# Mutating a nanobody against a DUF2147 domain-containing protein

## The starting design

The target is a DUF2147 domain-containing protein from Bacteroidota, and the sequence shown may be a single domain of it. The binder is a nanobody, numbered sequentially along its chain.

Target sequence: MTGMFTLVSLLTFAQKATDDLSGKWKTEEGQIILISKTGDVFNGVSENEKGTVLKDVKFTGGKWKGIIQKPNGNAKADCEIVLDGKNLRIVAKKSFFTKKMVWTKS

Starting nanobody: QVQLVESGGGSVQAGGSLRLSCAASGNISSFYLVGWFRQAPGKEREGVAALDTRSGRTYYADSVKGRFTVSLDNAKNTVYLQMNSLKPEDTALYYCAALRNPLDFWDMEDLAIFYWGQGTQVTVSA

Predicted complex (target, then binder):
Amino acid sequence: MTGMFTLVSLLTFAQKATDDLSGKWKTEEGQIILISKTGDVFNGVSENEKGTVLKDVKFTGGKWKGIIQKPNGNAKADCEIVLDGKNLRIVAKKSFFTKKMVWTKS
Amino acid sequence: QVQLVESGGGSVQAGGSLRLSCAASGNISSFYLVGWFRQAPGKEREGVAALDTRSGRTYYADSVKGRFTVSLDNAKNTVYLQMNSLKPEDTALYYCAALRNPLDFWDMEDLAIFYWGQGTQVTVSA
């Protein structure tokens, strides 16, 4: 019997610590989220509701991770963010549930 | 009123396996979602695995994917959690949980909407 090769993973190139998430982003619902950087951390606020939507987004273990939350509410979840051209692909995780979102650069 | 009773907890060495059971007093398939949460000392209760009773779709925390399997036996009105390749980090009090109605993603963190069992302790030694 012929054995199969074990694939040795190379370093991922999906995301970089130098990625710039800043700017205005449009949610699927049409809200505008302004993402800004302080140090190595990104935060995002809704322009319409003036509440925090992204909090403490940091580059960790090759990924952008932080907290996503409803503006002006208590609902929040862990999130991972992928910068993909003019799209932010966001996976929100809460317990064992996930929600996928795509925000588009305005 | 629904009652959920967990069993099958215990002590095991790392690499071992355990199977948890959760017997329901009511019709378990009448719930939208059934599954398992856990709480380690000093940590918040976190979701481990769940099953959508209508579709059979399963959900897992990233930390347990590939090692744990949730399943439902409608005939026995029982939800199972098969835990393989156990690690010391899996040490926790494990709770059976059930959710009667579907809710928006943002409402799932409200633990008051779940029906809970009393918990069964799982201890994994190095």
């Amino acid at each position: 019997m012929t054995g199969m090769f074990t694939l040795v993973s190379l370093l991922t190139f999906a995301q970089k610590a130098t990625d710039d998430l800043s700017g205005k982003w449009k949610t699927e619902e049409g809200q505008i989220i302004l993402i800004s950087k302080t140090g190595d951390v990104f935060n995002g606020v809704s322009e319409n509701e003036k509440g925090t939507v992204l909090k403490d987004v940091k580059f960790t273990g090759g990924k952008w991770k932080g907290i996503i939350q409803k503006p002006n509410g208590n609902a929040k979840a862990d999130c991972e963010i992928v910068l993909d051209g003019k799209n932010l692909r966001i996976v929100a995780k809460k317990s064992f549930f996930t929600k996928k979102m795509v925000w588009t650069k305005s | 009123q629904v009652q959920l009773v967990e069993s099958g907890g215990g002590s095991v060495q790392a690499g071992g396996s355990l199977r948890l059971s959760c017997a329901a007093s009511g019709n378990i398939s009448s719930f939208y979602l059934v599954g398992w949460f856990r709480q380690a000392p000093g940590k918040e209760r976190e979701g481990v695995a769940a099953l959508d009773t209508r579709s059979g779709r399963t959900y897992y925390a990233d930390s347990v994917k590939g090692r744990f399997t949730v399943s439902l036996d409608n005939a026995k009105n029982t939800v199972y959690l098969q835990m393989n390749s156990l690690k010391p980090e899996d040490t926790a009090l494990y709770y059976c949980a059930a959710l009667r109605n579907p809710l928006d993603f943002w409402d799932m963190e409200d633990l008051a909407i779940f029906y809970w069992g009393q918990g069964t302790q799982v201890t994994v030694s190095a």

Every structure and binding outcome here comes from computation, not measurement.

The nanobody sits against several target strands and their adjoining loops. In its CDR3, F105 lies against the target's A77, A92, K93, K94, F97, T98 and K99, while W106 covers I68, Q69, K70, A75 and K76. The target's F97 also meets the binder's L33 (CDR1) and M108 (CDR3), and the neighbouring loop residue F96 meets A50 and Y59 (CDR2). Salt bridges join the binder's framework residue D62 to target K93, and its CDR3 residue E109 to target K94.

Each design adds binder mutations to the baseline, the best design so far, and is compared with it.

## D52N

D52N is predicted to diminish binding. The binder's D52, in CDR2, has no stable contact with the target, yet replacing its carboxylate with a neutral amide leaves the nanobody without a reliable pose. The contacts do not explain this, and the baseline keeps D52.

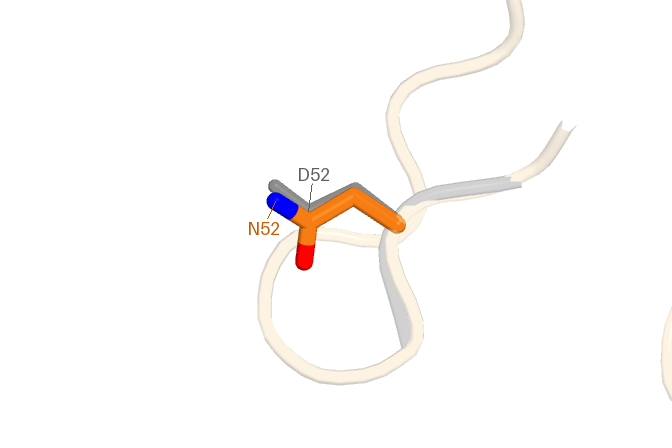
D52N laid onto the earlier pose, with the old side chain gray and the new one orange; target residues, blue in these close-ups, are too distant to appear. Each close-up shows one of several predicted models, with close polar atoms joined by dashes; a bond that most other predictions lack is treated as absent in the text.

## W106D

With W106D, predicted affinity falls. Tryptophan spreads its large ring over the target's I68, Q69, K70, A75 and K76, whereas the aspartate variant cannot be placed with confidence. A negative charge might seem suited to the lysines, but it apparently cannot replace that broad nonpolar surface.

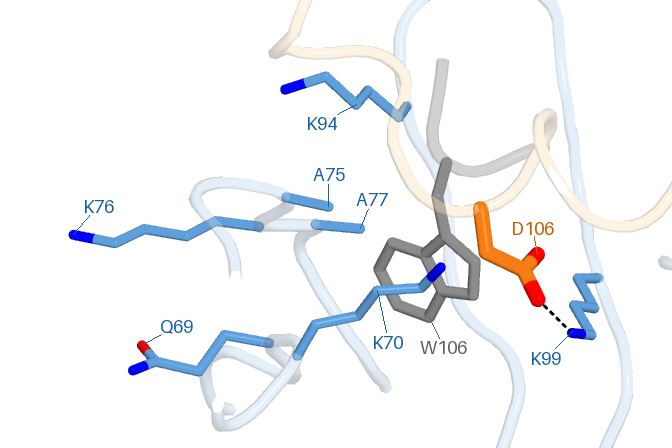
W106D beside target Q69, K70, A75, K76, A77, K94 and K99.

## Y59F

Y59F scores level with the baseline and is not adopted. Tyrosine and phenylalanine both rest against the target's F96, which suggests that the hydroxyl contributes little to this CDR2 contact.

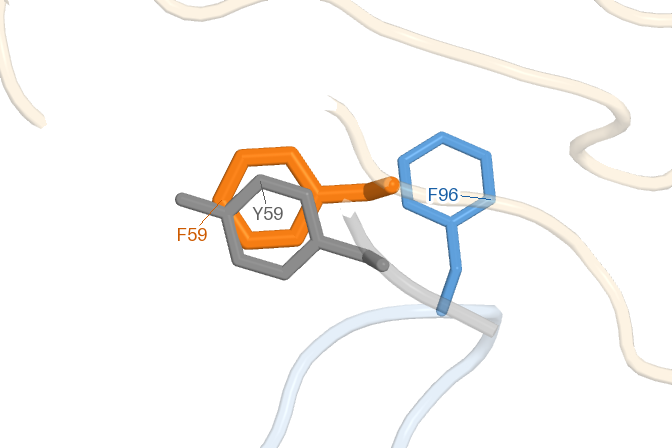
Y59F next to target F96.

## A50S + E109D

A50S + E109D leaves predicted binding about the same, and the baseline stands. Serine, only slightly larger than alanine, still touches the target's F96. The shorter aspartate stays against target K94 but loses the salt bridge. Unless the two mutations offset each other, that bridge seems to be worth little.

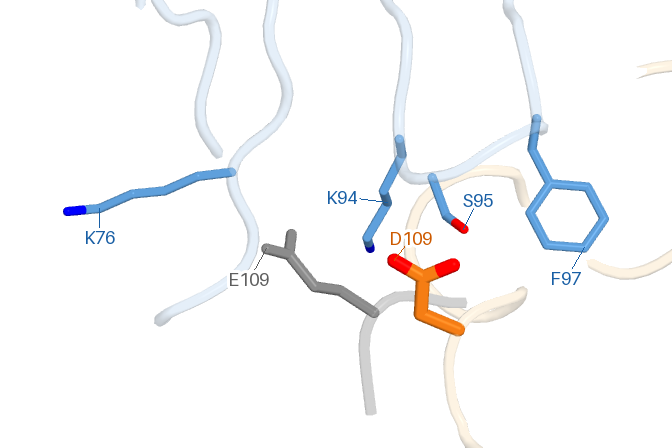
E109D among target K76, K94, S95 and F97.

## L33N

The predicted effect of L33N is negative. Leucine gives CDR1 a hydrophobic contact with the target's F97, and with asparagine no dependable binding mode emerges. The residues are similar in size, so the polar amide is probably a poor partner for the ring.

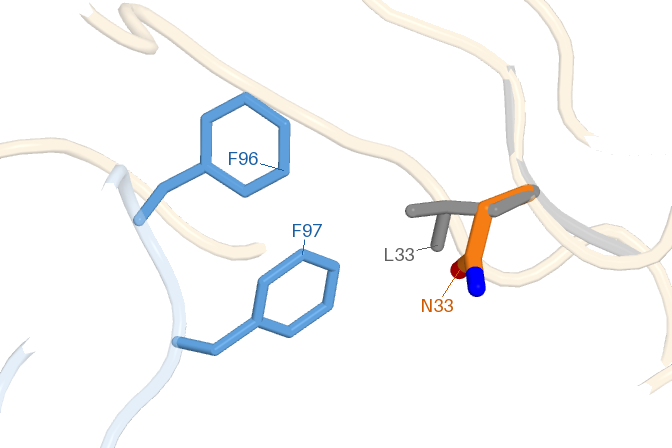
L33N laid onto the earlier pose, near target F96 and F97.

## F105N

F105N scores below the baseline, and its placement becomes uncertain. The binder's phenylalanine lies among the target's A77, A92, F97 and nearby lysines, whose long side chains are nonpolar up to their charged tips. A small amide likely leaves this site underfilled.

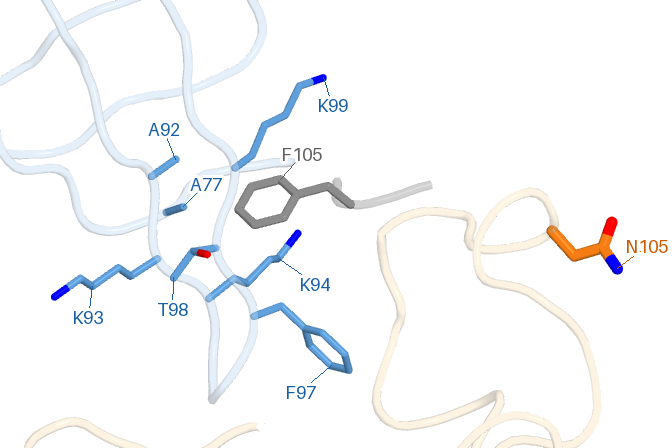
F105N laid onto the earlier pose, among target A77, A92, K93, K94, F97, T98 and K99.

## W106S + M108I

Predicted affinity drops with W106S + M108I. Serine removes the ring covering the target's I68–K70, A75 and K76, while isoleucine replaces the flexible methionine at F97 with a branched chain. No convincing pose remains. W106D makes the missing ring a plausible cause, but the share due to M108I is unknown.

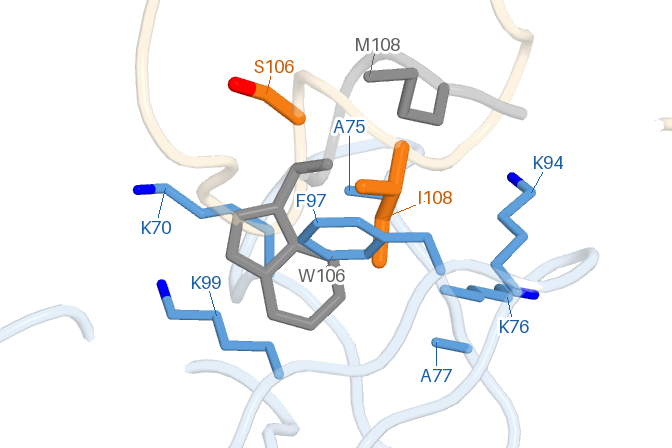
W106S + M108I with target K70, A75, K76, A77, K94, F97 and K99.

## A50Y

A50Y is predicted to diminish binding, and the complex is no longer well defined. Alanine's methyl group already reaches the target's F96, so a tyrosine ring probably crowds the space. The earlier tolerance of serine fits that reading.

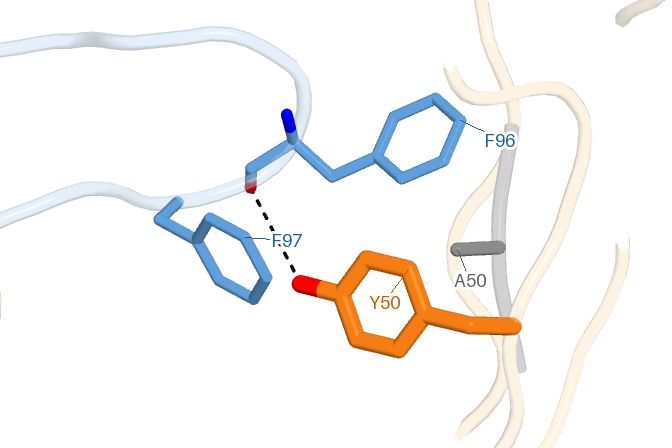
A50Y near target F96 and F97.

## R57S

R57S has an essentially neutral predicted effect and is not carried forward. Neither arginine nor serine at this CDR2 position holds a contact with the target, so the long, positive side chain appears dispensable.

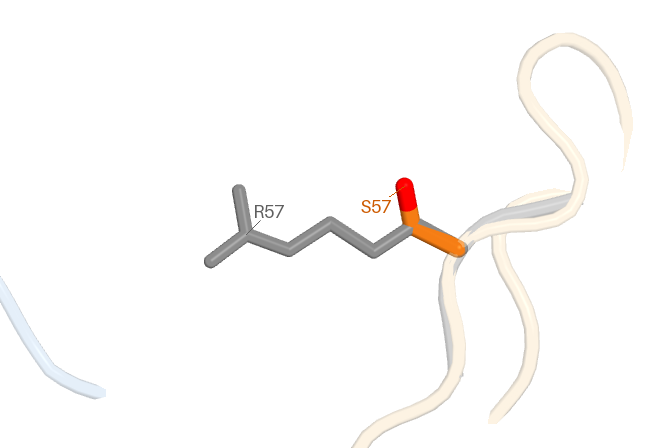
R57S, with the old binder laid onto the new pose and no target residue close enough to draw.

## L33F + D107I

L33F + D107I scores below the baseline and yields no trustworthy pose. Phenylalanine may be too bulky for leucine's place against the target's F97. The binder's D107 has no lasting target contact, but isoleucine there could disturb CDR3 itself, so either mutation may be responsible.

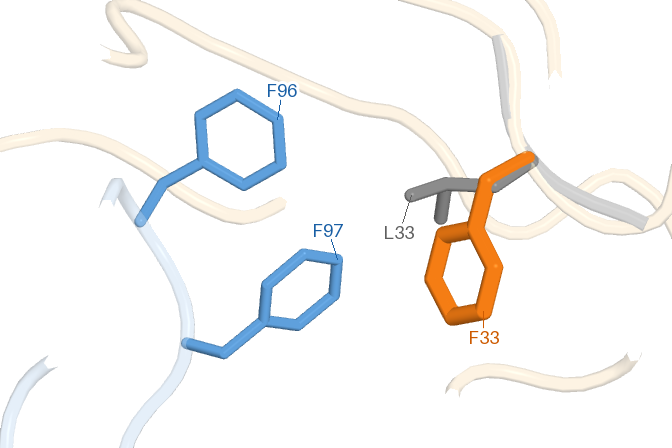
L33F laid onto the earlier pose, beside target F96 and F97.

## L33Y + W106Y

For L33Y + W106Y, the predicted effect is negative. The binder gains bulk and a hydroxyl opposite the target's F97, and presents a smaller ring to the patch around I68 and A75. Its position is left unresolved, and this pair cannot show whether tyrosine alone would serve at 106.

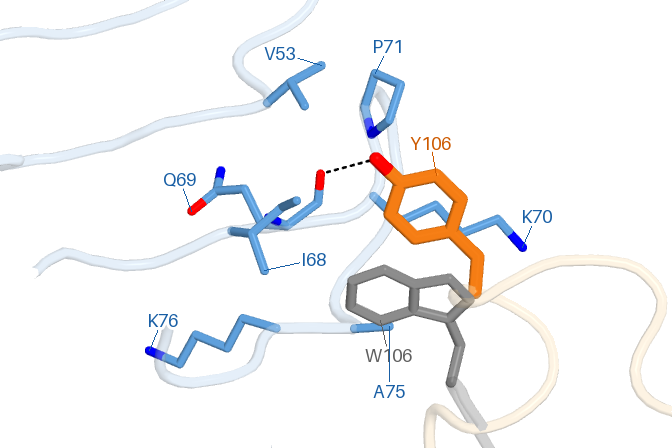
W106Y with target V53, I68, Q69, K70, P71, A75 and K76.

## A50Y + M108D

A50Y + M108D lowers predicted affinity, again without a reliable pose. The tyrosine facing target F96 is already unfavourable alone. Aspartate replaces methionine's nonpolar contact with target F97 by a charge, a poor match in principle, but its own cost cannot be separated here.

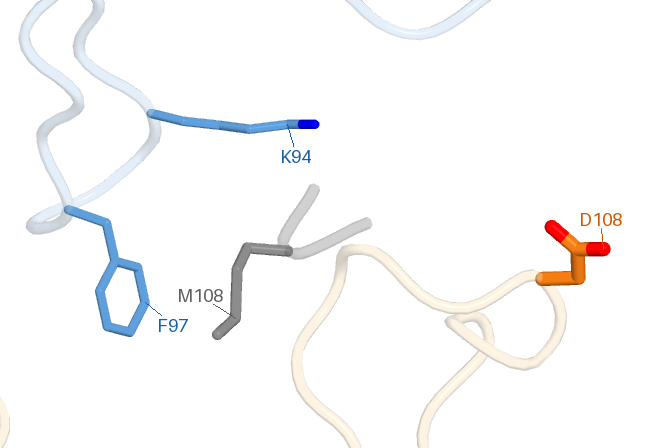
M108D laid onto the earlier pose, near target K94 and F97.

## F105M

F105M is predicted to diminish binding. Methionine preserves hydrophobicity at the site lined by the target's A77, A92, F97 and K99, yet the variant finds no settled position. Taken with F105N, this suggests that the site favors the flat, rigid shape of the ring as well as its nonpolar character.

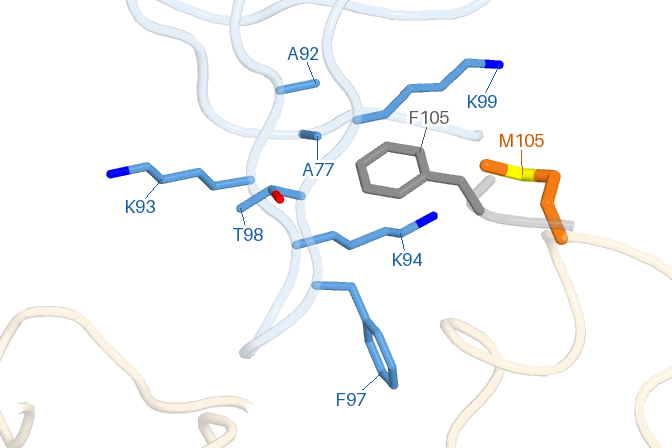
F105M laid onto the earlier pose, among target A77, A92, K93, K94, F97, T98 and K99.

## E109I

E109I is predicted to boost binding greatly and becomes the new baseline. Glutamate lies against the target's K94 and forms a salt bridge with it. Isoleucine gives up the bridge, keeps touching K94, and also reaches A75 and F97. Elsewhere, the binder's Y59 gains contact with F97, while its F105 loses K93 and K94.

The likely explanation is that position 109 faces a largely nonpolar surface, including the hydrocarbon stem of K94. Covering it seems to be worth more than pairing with the lysine's charge, consistent with the small consequence of losing the bridge in A50S + E109D.

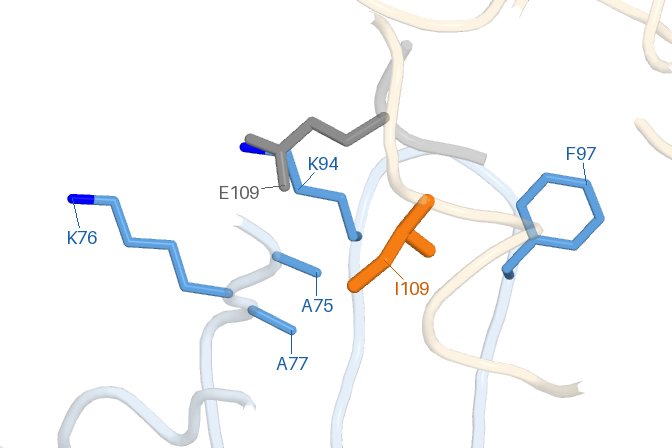
E109I among target A75, K76, A77, K94 and F97.

## L33E + I109F

Predicted affinity falls sharply with L33E + I109F, and the nanobody has no credible placement. Glutamate brings a charge to leucine's contact with target F97, while phenylalanine enlarges the side chain fitted against A75, K94 and F97. Both are plausible liabilities, and the baseline keeps L33 and I109.

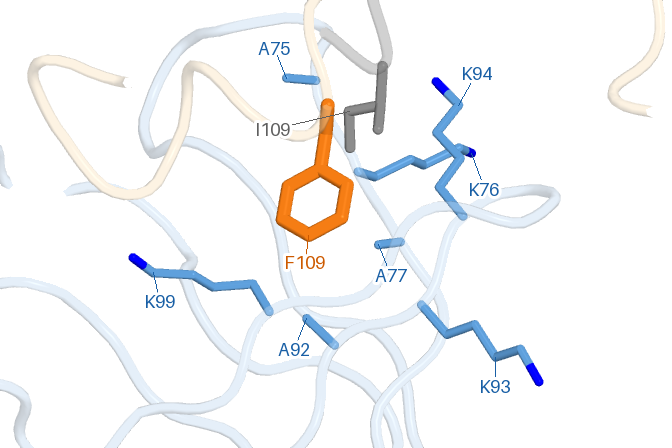
I109F with target A75, K76, A77, A92, K93, K94 and K99.

## F105N + I109F

F105N + I109F scores far below the baseline, in a shifted pose. Asparagine retains only target K99, losing A77, A92 and F97. The new phenylalanine keeps A75, K94 and F97 and spreads to A77, A92 and K99, taking over much of the vacated site. The binder's D104 gains a salt bridge to target K70 and its D110 meets N74 and A75, while its Y59 loses F97.

These new contacts apparently do not compensate for the original pairing of F105 and I109. Since F105N is unfavourable by itself, the loss cannot be assigned to I109F alone.

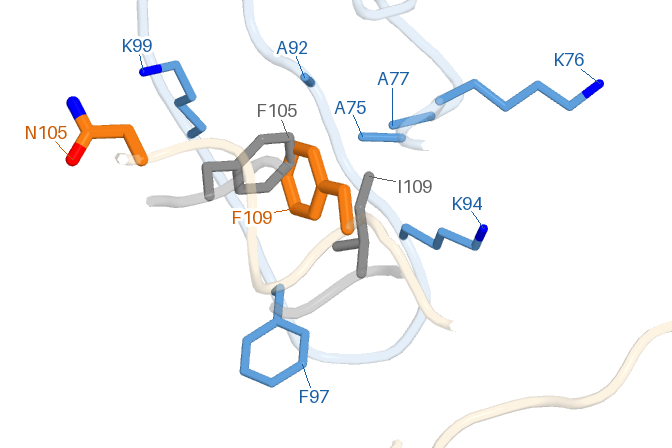
F105N + I109F among target A75, A77, A92, K76, K94, F97 and K99.

## I113N + F114W

The predicted effect of I113N + F114W is positive, and this design becomes the baseline. Neither original CDR3 residue makes a persistent target contact, nor does the new asparagine. The larger tryptophan, however, reaches the target's F97, which the binder's Y59 no longer touches. This aromatic contact is a plausible source of the gain, although neither mutation is tested alone.

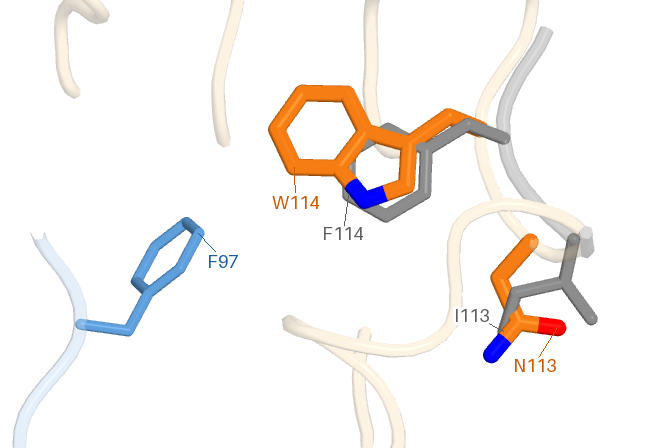
I113N + F114W with target F97.

## W106F

Predicted affinity holds roughly steady with W106F, so the baseline retains tryptophan. In this background both rings contact the target's I68, Q69, K70 and A75. A smaller aromatic side chain seems sufficient to cover the patch, unlike the aspartate tried earlier.

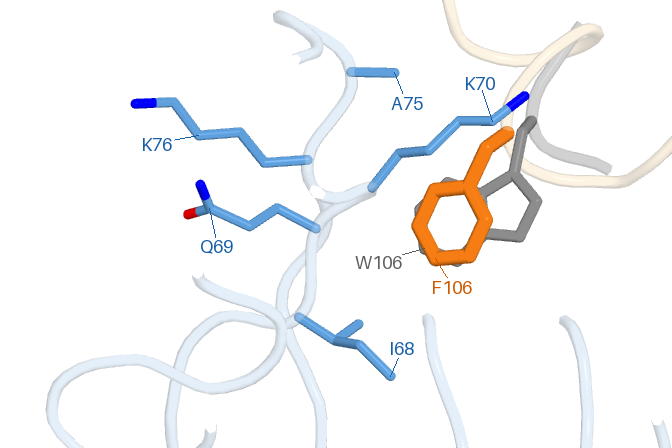
W106F against target I68, Q69, K70, A75 and K76.

## A50N + Y59W

A50N + Y59W scores below the baseline and is not kept. Both CDR2 positions still touch the target's F96, so no lost contact explains the result. Two larger side chains, one of them polar, may fit less comfortably around that ring, but their effects cannot be told apart.

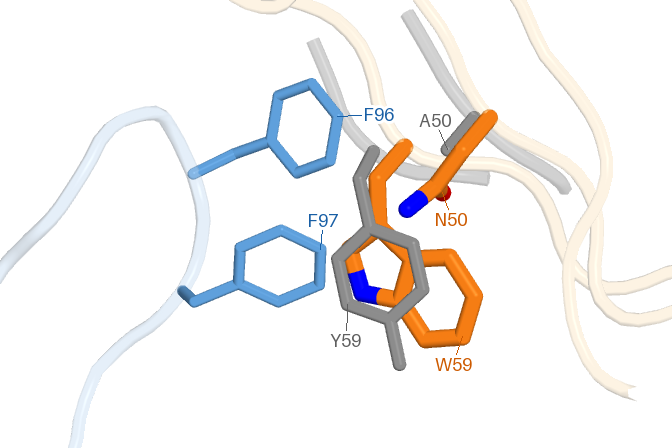
A50N + Y59W near target F96 and F97.

## The resulting design

The best design carries E109I + I113N + F114W and scores far above the starting nanobody. Its predicted interface is moderately confident.

Final nanobody: QVQLVESGGGSVQAGGSLRLSCAASGNISSFYLVGWFRQAPGKEREGVAALDTRSGRTYYADSVKGRFTVSLDNAKNTVYLQMNSLKPEDTALYYCAALRNPLDFWDMIDLANWYWGQGTQVTVSA

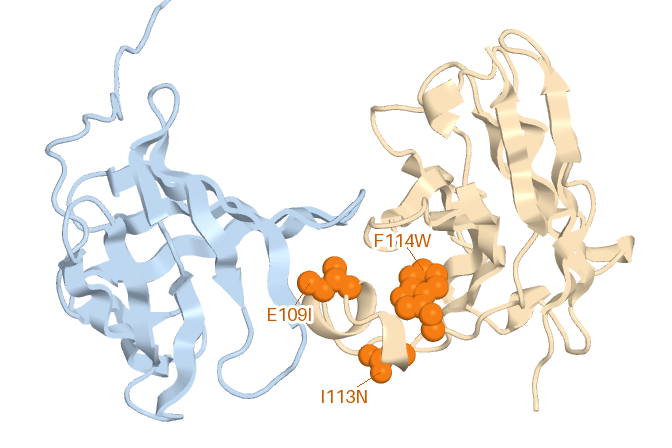
The whole final complex, with the target pale blue, the binder pale orange and the side chains that differ from the start as orange spheres.

## What this target wants from a binder

The predictions favor nonpolar coverage of the target's F97 and the strand surface beside it. The binder's L33, F105, M108, I109 and W114 all meet that ring. Position 105 favors phenylalanine over asparagine or methionine, and position 109 favors isoleucine over glutamate, even at the cost of a salt bridge. Tryptophan at 114, introduced together with N113, extends the coverage. Position 106 appears to need an aromatic side chain for the target's I68–K70 and A75, with tryptophan and phenylalanine serving about equally.

At the target's F96, the predictions favor a small binder residue at 50 and tyrosine or phenylalanine at 59. The final model also holds a salt bridge from binder D62 to target K93 and a backbone hydrogen bond from binder G47 to target S95, though neither position is tested by mutation.

The changes to avoid are small polar side chains at 105 or 106, asparagine at 33 and a bulky ring at 50. D52 is best retained despite its lack of direct contact. Aromatic or charged residues at 33, replacements for M108 and phenylalanine at 109 appear only in unfavourable combinations, so the case against each is less certain. Although this site is rich in lysines, the predictions favor a well-fitted hydrophobic side chain over an acidic one at both 106 and 109.